Scientist: The target is a Streptomyces lipoprotein: MTFPAFRTYVTSLLTAGSLTAAAVSLTGCGLLGPSYDVKLEVAGPGSADIVYSFSGDNSGKTAVGQKLPWTKAQNVGFGFNEVSVNHPEPGTTCRIYVDDKLKDEQTKPDAKGYLSCYASLKR

The starting antibody Fv is: VH: EVQLVESGGGLVQPGGSLRLSCAASGFTIDDYAMHWVRQAPGKGLEWVAYINPDRDFTYYADSVKGRFTISADTSKNTAYLQMNSLRAEDTAVYYCARQPTRYSIIIVYLDYWGQGTLVTVSS VL: DIQMTQSPSSLSASVGDRVTITCRASQSIIFGVAWYQQKPGKAPKLLIYSASTLESGVPSRFSGSRSGTDFTLTISSLQPEDFATYYCQQFNGASGVTFGQGTKVEIK

Predicted starting complex, target first:
């Protein structure tokens, strides 16, 4: 898996989640394929404008002016999952959990000012 | 120095096929998402296709879906656009472009563009 | 699909003028738009991303701003090399990249 240099190693950061994970009990990937419980998380001070996408989504979704901490969970199949904040306030963190395991966590925006976490679920 | 050089354009009859190439230098295409954008003579810009850095997710404009295929060859540091079942309305200059937010499918803008290659579809 | 309505389609201005180009999104866009400059016979060049962030090497007379679904590119003092066509651009997942129709800035 190829990740940008700004990504935090999953096993090196043990952060206590400030949010309870939403339980997802149904397969969301359709026919007979594997399913994953994906949770997107943004933590930090104040509020943020959040853009996110789950596996199988046709477009990114927006969550404007969300009070942090913020979480969204969905049961999904193979695909690409992302949560992003443009020019976040200092202290803002994104996380993605897959089946309750932390798969990505970022605390520093990239060189263009985006704080982004993602998880690609491949066969 | 980042450069993108398109090639493979030319005159083709309706129903014909062409393969466009986008040779990259100054960066490794496996680290970036790549796009094709076209511009009909005297008209505005129209996005055509996207391929992610891992090369396992592609996306197409409705106008070309089913007829065009974006791909990449790591060993040649080159992206491609295979265009089949060409129509007169496909006549345009075709640009390839790089997305600096390497793993985002939501935060998309194009920081480097090639010079373009002209495709003319005419009887 | 998100549509971008760019206005005006063309304008005439003199060197030194303040020029404003507006792009309206049909839906809310959190991360804003990118702005590109294109000169005849050349590829587009990125000017601004995230609605207001200036790309490296772009002169400071260019600026971008957002008010709701209205995005504005401003050239504070137009220079001879700024006569070009300008495009706004956004992206929203499955529909792909969407460009505005373009604004041609011409010398008066």
């Amino acid at each position: 898996m190829t990740f940008p240099a700004f990504r935090t190693y999953v096993t090196s950061l043990l952060t206590a989640g400030s949010l309870t994970a939403a339980a997802v009990s149904l397969t969301g990937c359709g026919l007979l394929g594997p399913s994953y419980d994906v949770k997107l998380e943004v933590a930090g001070p104040g509020s943020a404008d959040i853009v996110y996408s789950f596996s199988g989504d046709n477009s990114g979704k927006t969550a404007v002016g969300q009070k942090l901490p913020w979480t969204k969970a969905q049961n999904v199949g193979f695909g690409f999952n992302e949560v992003s904040v443009n020019h976040p306030e200092p202290g803002t963190t994104c996380r993605i959990y897959v089946d309750d395991k932390l798969k990505d966590e970022q605390t520093k925006p990239d060189a263009k000012g985006y704080l982004s976490c993602y998880a690609s679920l491949k066969r | 120095e980042v450069q993108l050089v398109e090639s493979g354009g030319g005159l083709v009859q309706p129903g014909g096929s062409l393969r466009l190439s986008c040779a990259a230098s100054g960066f490794t295409i496996d680290d970036y998402a790549m796009h094709w954008v076209r511009q009909a003579p005297g008209k505005g810009l129209e996005w055509v296709a996207y391929i992610n850095p891992d090369r396992d997710f592609t996306y197409y404009a409705d106008s070309v879906k089913g007829r065009f295929t974006i791909s990449a060859d790591t060993s040649k540091n080159t992206a491609y656009l295979q265009m089949n079942s060409l129509r007169a309305e496909d006549t345009a200059v075709y640009y390839c472009a790089r997305q600096p937010t390497r793993y985002s499918i939501i935060i998309v803008y194009l920081d480097y563009w090639g010079q373009g290659t002209l495709v003319t579809v005419s009887s | 699909d998100i549509q971008m309505t760019q206005s005006p389609s063309s304008l005439s201005a003199s060197v030194g003028d303040r020029v404003t180009i507006t792009c309206r999104a049909s839906q809310s866009i959190i991360f804003g738009v990118a702005w590109y400059q294109q000169k005849p016979g050349k590829a587009p060049k990125l000017l601004i991303y995230s609605a207001s962030t200036l790309e490296s090497g772009v002169p400071s007379r260019f600026s971008g701003s957002r008010s709701g679904t209205d995005f504005t590119l401003t050239i504070s003092s137009l220079q001879p090399e700024d006569f070009a066509t300008y495009y706004c651009q956004q992206f929203n997942g499955a529909s792909g990249v969407t460009f505005g129709q373009g604004t041609k800035v011409e010398i008066k």

All structures and outcomes here are computed predictions, not measurements.

Numbering each chain sequentially, with H: for heavy, L: for light and no prefix for the target, would H:I105V with L:F31N make the binder better?

Colleague: Probably not; predicted binding looks unchanged, so the baseline stays. H:V105 still packs against F80 and hydrogen-bonds through its backbone to E82. L:N31 trades the ring's contacts with V51, S84, V85, N86 and Y114 for a hydrogen bond to T62, and the pose shifts.

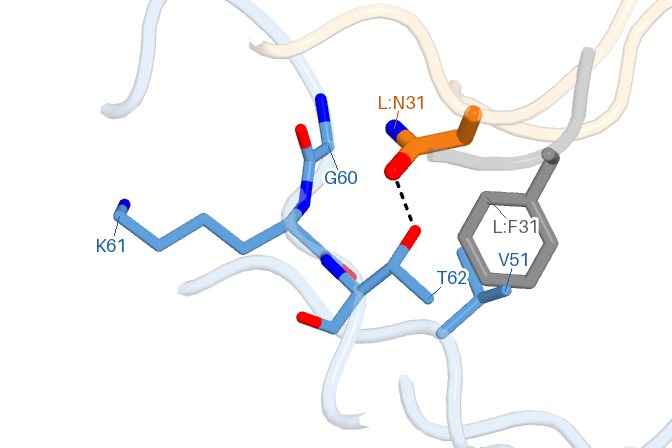
L:F31N near V51 and T62, with the old binder overlaid on the new pose, the old side chain gray, the new orange and the target blue. Throughout, dashed lines are the polar contacts of just the one model drawn; only those that persist from model to model count as bonds in the text.

Scientist: I'm curious whether L:F91L holds the target more firmly than the baseline does.

Colleague: No, about as firmly in the model, so it isn't kept. The phenylalanine has no stable target contact, and leucine only grazes Y114. Elsewhere, H:S104 meets Y118 and L:S95 meets N58, while H:P100 leaves K112.

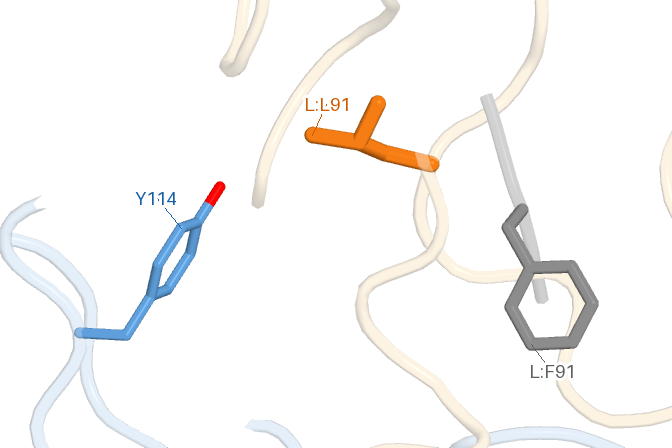
L:F91L beside Y114.

Scientist: Is the candidate with H:S104N and H:I107E an upgrade or a downgrade?

Colleague: A predicted downgrade. In the baseline, H:S104 hydrogen-bonds to E82 and H:I107 rests on Y114. A carboxylate may suit that aromatic surface poorly, but the candidate can't be placed reliably, and neither mutation can be blamed alone.

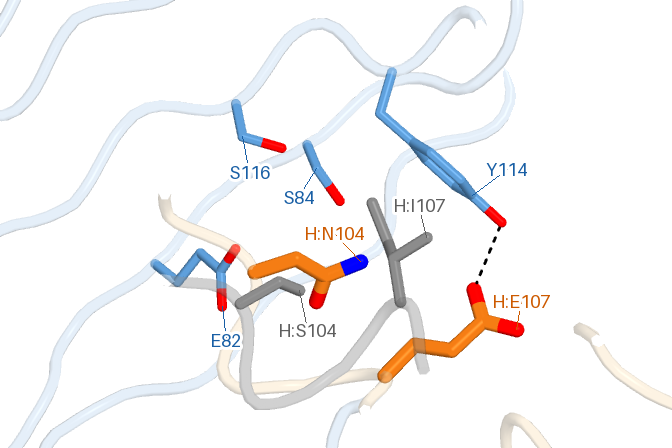
H:S104N and H:I107E with E82, S84, Y114 and S116.

Scientist: Does the antibody bind better with H:Y109F and L:I30L?

Colleague: Yes, better by prediction, and this becomes the baseline. H:F109 keeps the ring against K112 and Y114 without the hydroxyl. L:L30 retains D49, V51 and T62 but loses V64. H:D111 also gains a salt bridge to K112, which may contribute.

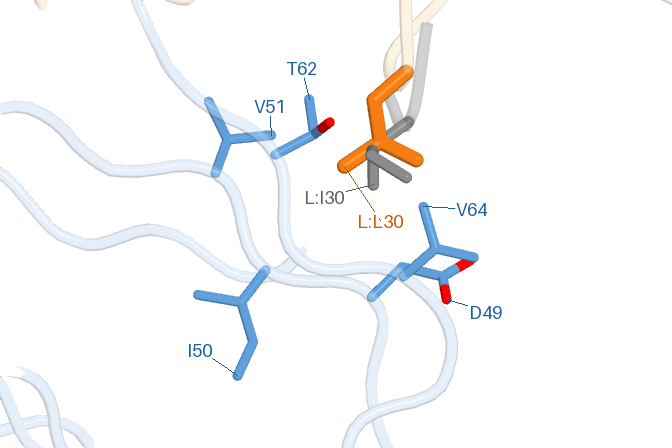
L:I30L among D49, V51, T62 and V64.

Scientist: What happens to binding if we go with L:L30I and L:A94G?

Colleague: Nothing really; the prediction is roughly unchanged, and neither is kept. The pose shifts, taking L:I30 off the target. L:G94 keeps the backbone hydrogen bond with N58 but, lacking a side chain, loses alanine's packing there.

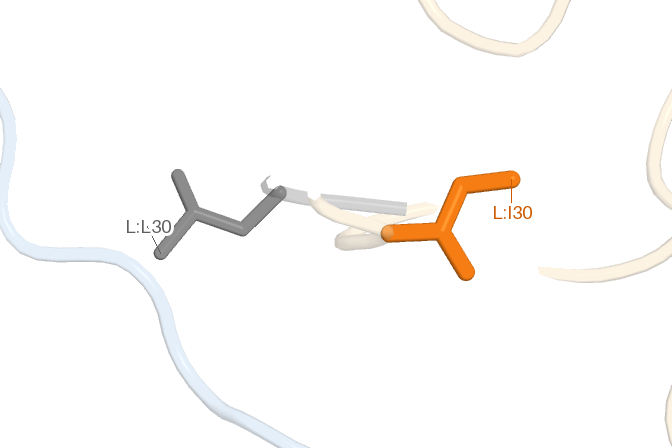
L:L30I, with the old binder overlaid on the new pose and no target residue near enough to draw.

Scientist: Would H:T101D with H:F109H make the binder better?

Colleague: Probably not; the prediction looks worse. H:T101 packs on Y114, whereas aspartate sits near D110, where the like charges probably repel. H:H109 only brushes K112 and Y114, which phenylalanine lies against. Either change could hurt.

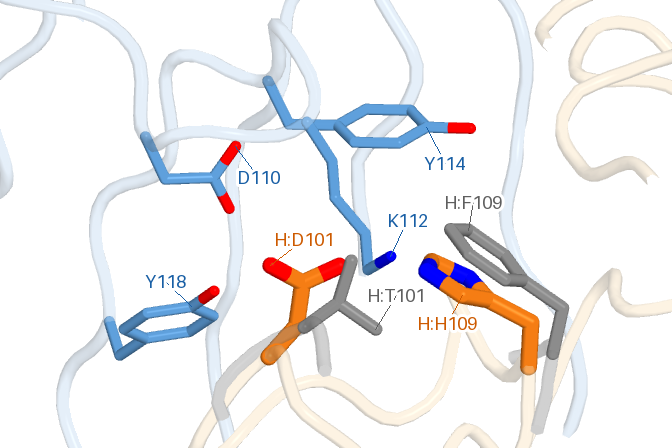
H:T101D and H:F109H near D110, K112 and Y114.

Scientist: Do H:D56T and H:S104W leave the target more firmly bound?

Colleague: No, less firmly, as modelled. H:T56 hydrogen-bonds to S120 and still touches K122, but cannot form aspartate's salt bridge. H:W104 swaps serine's hydrogen bond to E82 for packing on F80. The pose moves and H:D111 loses its bridge to K112, so the new contacts seem not to repay the lost polar ones.

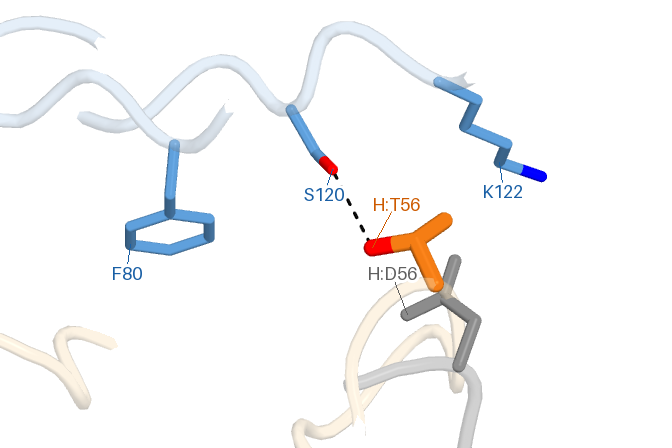
H:D56T with F80, S120 and K122.

Scientist: Is H:F57Y with L:N92D an upgrade or a downgrade?

Colleague: Neither; a predicted sideways move, so the baseline stands. H:Y57 loses phenylalanine's contact with F80, and L:D92 skims N58 where asparagine skims S59. In the shifted pose, L:L30 reaches G60.

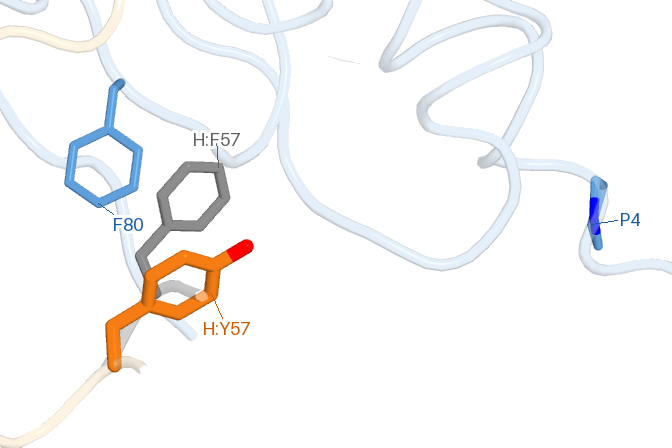
H:F57Y with P4 and F80.

Scientist: Does it bind better with H:I105E and L:Y49R?

Colleague: No, it is predicted to be far worse, and no dependable pose emerges. H:I105 lies against F80 with its backbone bonded to E82, and the framework residue L:Y49 lies against K112. Each mutation plausibly replaces useful packing with repulsion: glutamate near E82, arginine near K112.

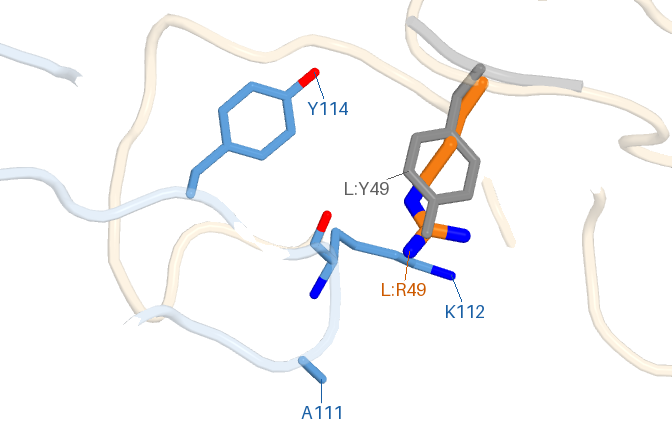
L:Y49R overlaid on the baseline pose, near A111, K112 and Y114.

Scientist: What happens with H:Y50I and H:I106Y?

Colleague: Predicted binding gets weaker. Neither H:Y50 nor its replacement steadily touches the target. H:I106 nestles against V51, Y52, G60 and E82, whereas tyrosine contacts S53, S59 and G60 in an altered pose. The ring may be too bulky, though an indirect effect of H:Y50I is possible.

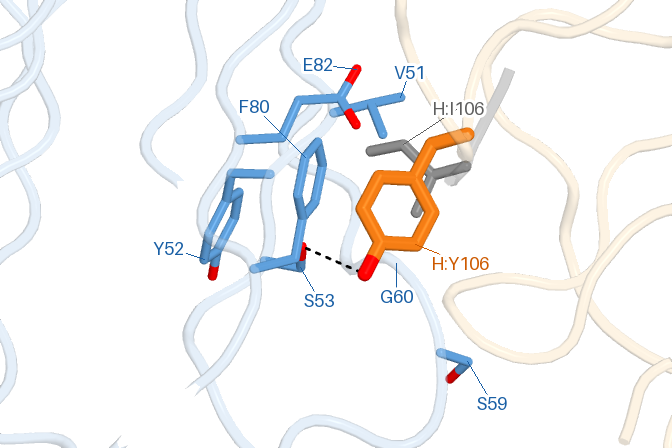
H:I106Y among V51, Y52, S53, S59, G60 and E82.

Scientist: Would H:D111Y with L:S50T improve the binder?

Colleague: Probably not; it looks worse in the model. H:Y111 gives up the salt bridge to K112, and L:T50 loses serine's hydrogen bonds to N86 and Y114, perhaps because its extra methyl crowds the site. The pose shifts, bringing H:T101 against D110.

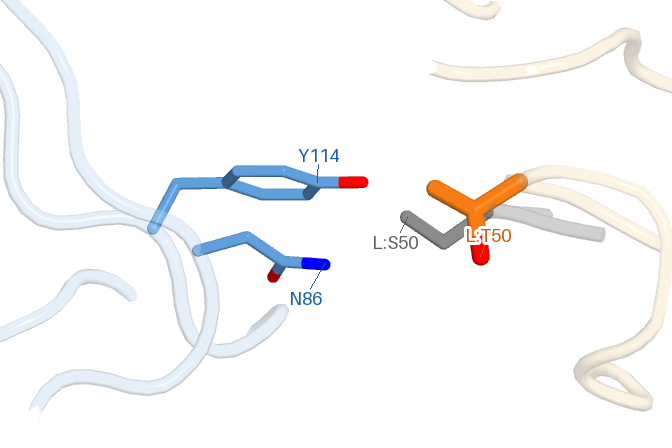
L:S50T beside N86 and Y114.

Scientist: I wonder whether H:I106H and H:D111W give a firmer hold.

Colleague: No, the computed hold is weaker. H:H106 keeps V51 and E82 and hydrogen-bonds to S53, but loses Y52 and G60. H:W111 still packs on K112 without pairing its charge. New contacts from H:D56 to S120 and H:F57 to G79 apparently don't compensate.

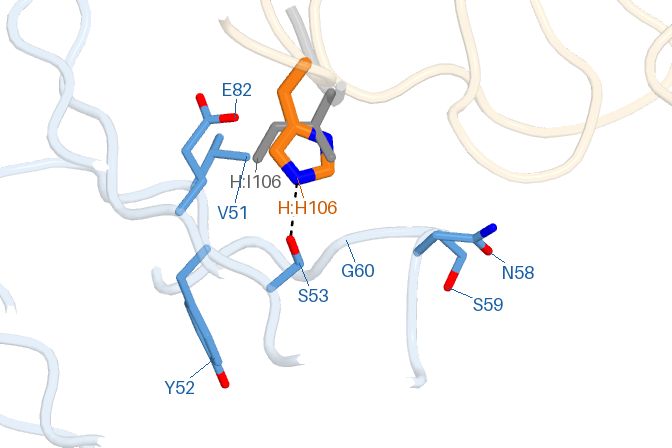
H:I106H among V51, Y52, S53, G60 and E82.

Scientist: Is L:L30I alone an upgrade or a downgrade?

Colleague: Neither, by prediction, so leucine stays. Isoleucine touches T62 and V64 instead of D49, V51 and T62. Since this reversal makes little difference, H:Y109F probably accounts for the earlier gain.

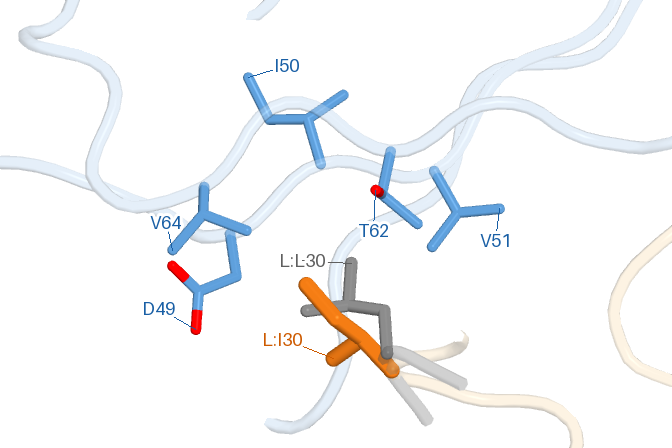
L:L30I near D49, V51, T62 and V64.

Scientist: Does the antibody bind better with H:P100V and L:S95F?

Colleague: No, about the same in the model, and neither is adopted. H:V100 touches K112 as proline does. L:F95 adds packing on N58 that serine lacks, but K112 loses both its contact with H:F109 and its bridge to H:D111, possibly cancelling any benefit.

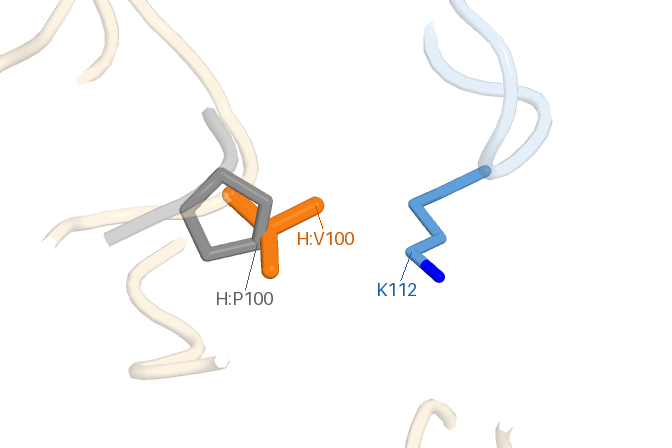
H:P100V beside K112.

Scientist: What happens if we go with H:T101L and L:F31Y?

Colleague: Predicted binding improves, making this the baseline. H:L101 keeps Y114 and also reaches K112, whose long carbon chain can pack with leucine. L:Y31 retains V51 but loses V85, N86 and Y114. The added nonpolar packing may help, but the two mutations' effects can't be separated.

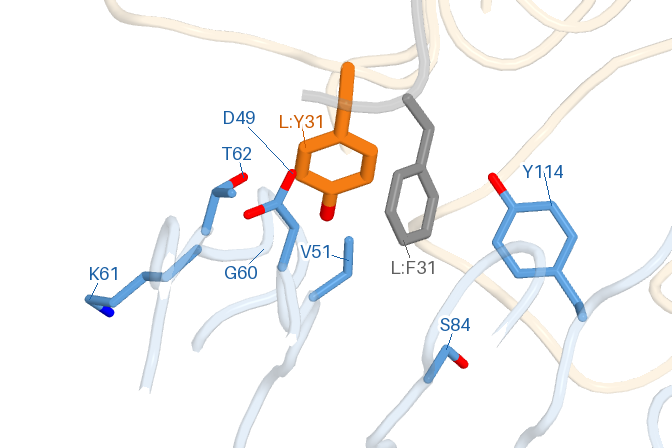
L:F31Y with D49, V51, T62 and Y114.

Scientist: Would L:A94L make the binder better?

Colleague: Probably, yes; the prediction improves and the mutation is kept. In this baseline L:A94 has no stable contact, while L:L94 forms a backbone-to-backbone hydrogen bond with N58. L:N92 gains a similar bond with G60, L:L30 meets D49 and L:T53 meets H87, though H:I107 leaves V51. Leucine may act by settling its loop against the target's, since the new bonds involve backbone atoms.

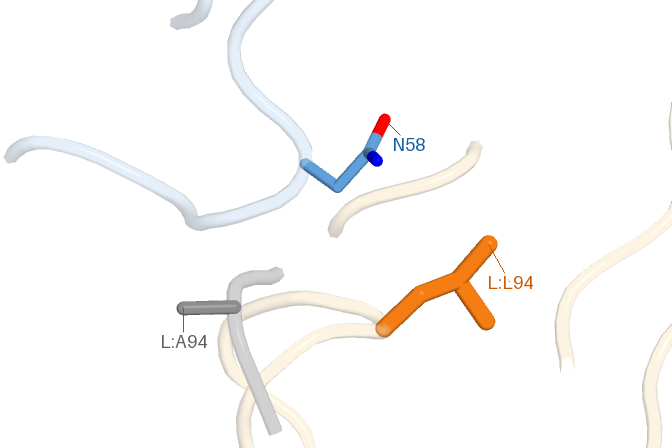
L:A94L beside N58, with the old binder overlaid on the new pose.

Scientist: Which design is best overall?

Colleague: That candidate, carrying H:T101L, H:Y109F, L:I30L, L:F31Y and L:A94L. It is predicted to bind far better than the start, with a confidently modelled interface in which L:Y31 now hydrogen-bonds to D49.

Its sequence is: VH: EVQLVESGGGLVQPGGSLRLSCAASGFTIDDYAMHWVRQAPGKGLEWVAYINPDRDFTYYADSVKGRFTISADTSKNTAYLQMNSLRAEDTAVYYCARQPLRYSIIIVFLDYWGQGTLVTVSS VL: DIQMTQSPSSLSASVGDRVTITCRASQSILYGVAWYQQKPGKAPKLLIYSASTLESGVPSRFSGSRSGTDFTLTISSLQPEDFATYYCQQFNGLSGVTFGQGTKVEIK

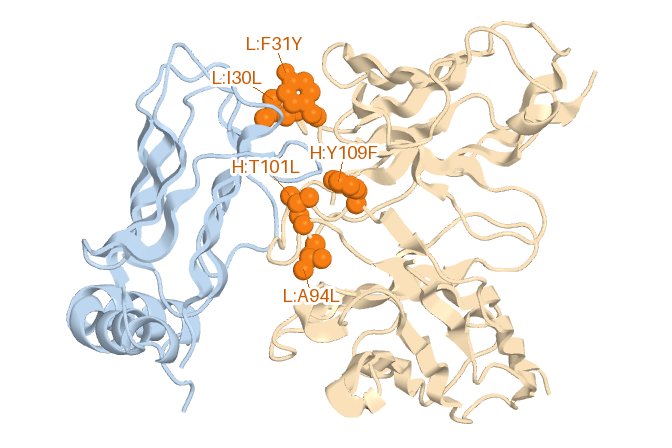
The final complex, with the target pale blue, the binder pale orange and side chains that differ from the start as orange spheres.

Scientist: So what does this target want from a binder?

Colleague: The predictions favor a largely nonpolar third heavy-chain loop: H:I105 on F80, H:I106 against V51 and Y52, H:I107 on Y114, and H:L101 and H:F109 on K112 and Y114. Around it they favor acids facing lysines, with H:D54 and H:D56 at K122, and H:D111 and L:E55 at K112. Small hydroxyl side chains supply hydrogen bonds, H:S104 to E82 and L:S50 to N86 and Y114, while the loop carrying L:L94 pairs its backbone with N58 and G60.

They disfavor candidates that put like charges near D110, E82 or K112, remove the salt bridges, enlarge those serines or replace H:I106 with a ring. Those warnings all come from paired mutations, so each remains an inference.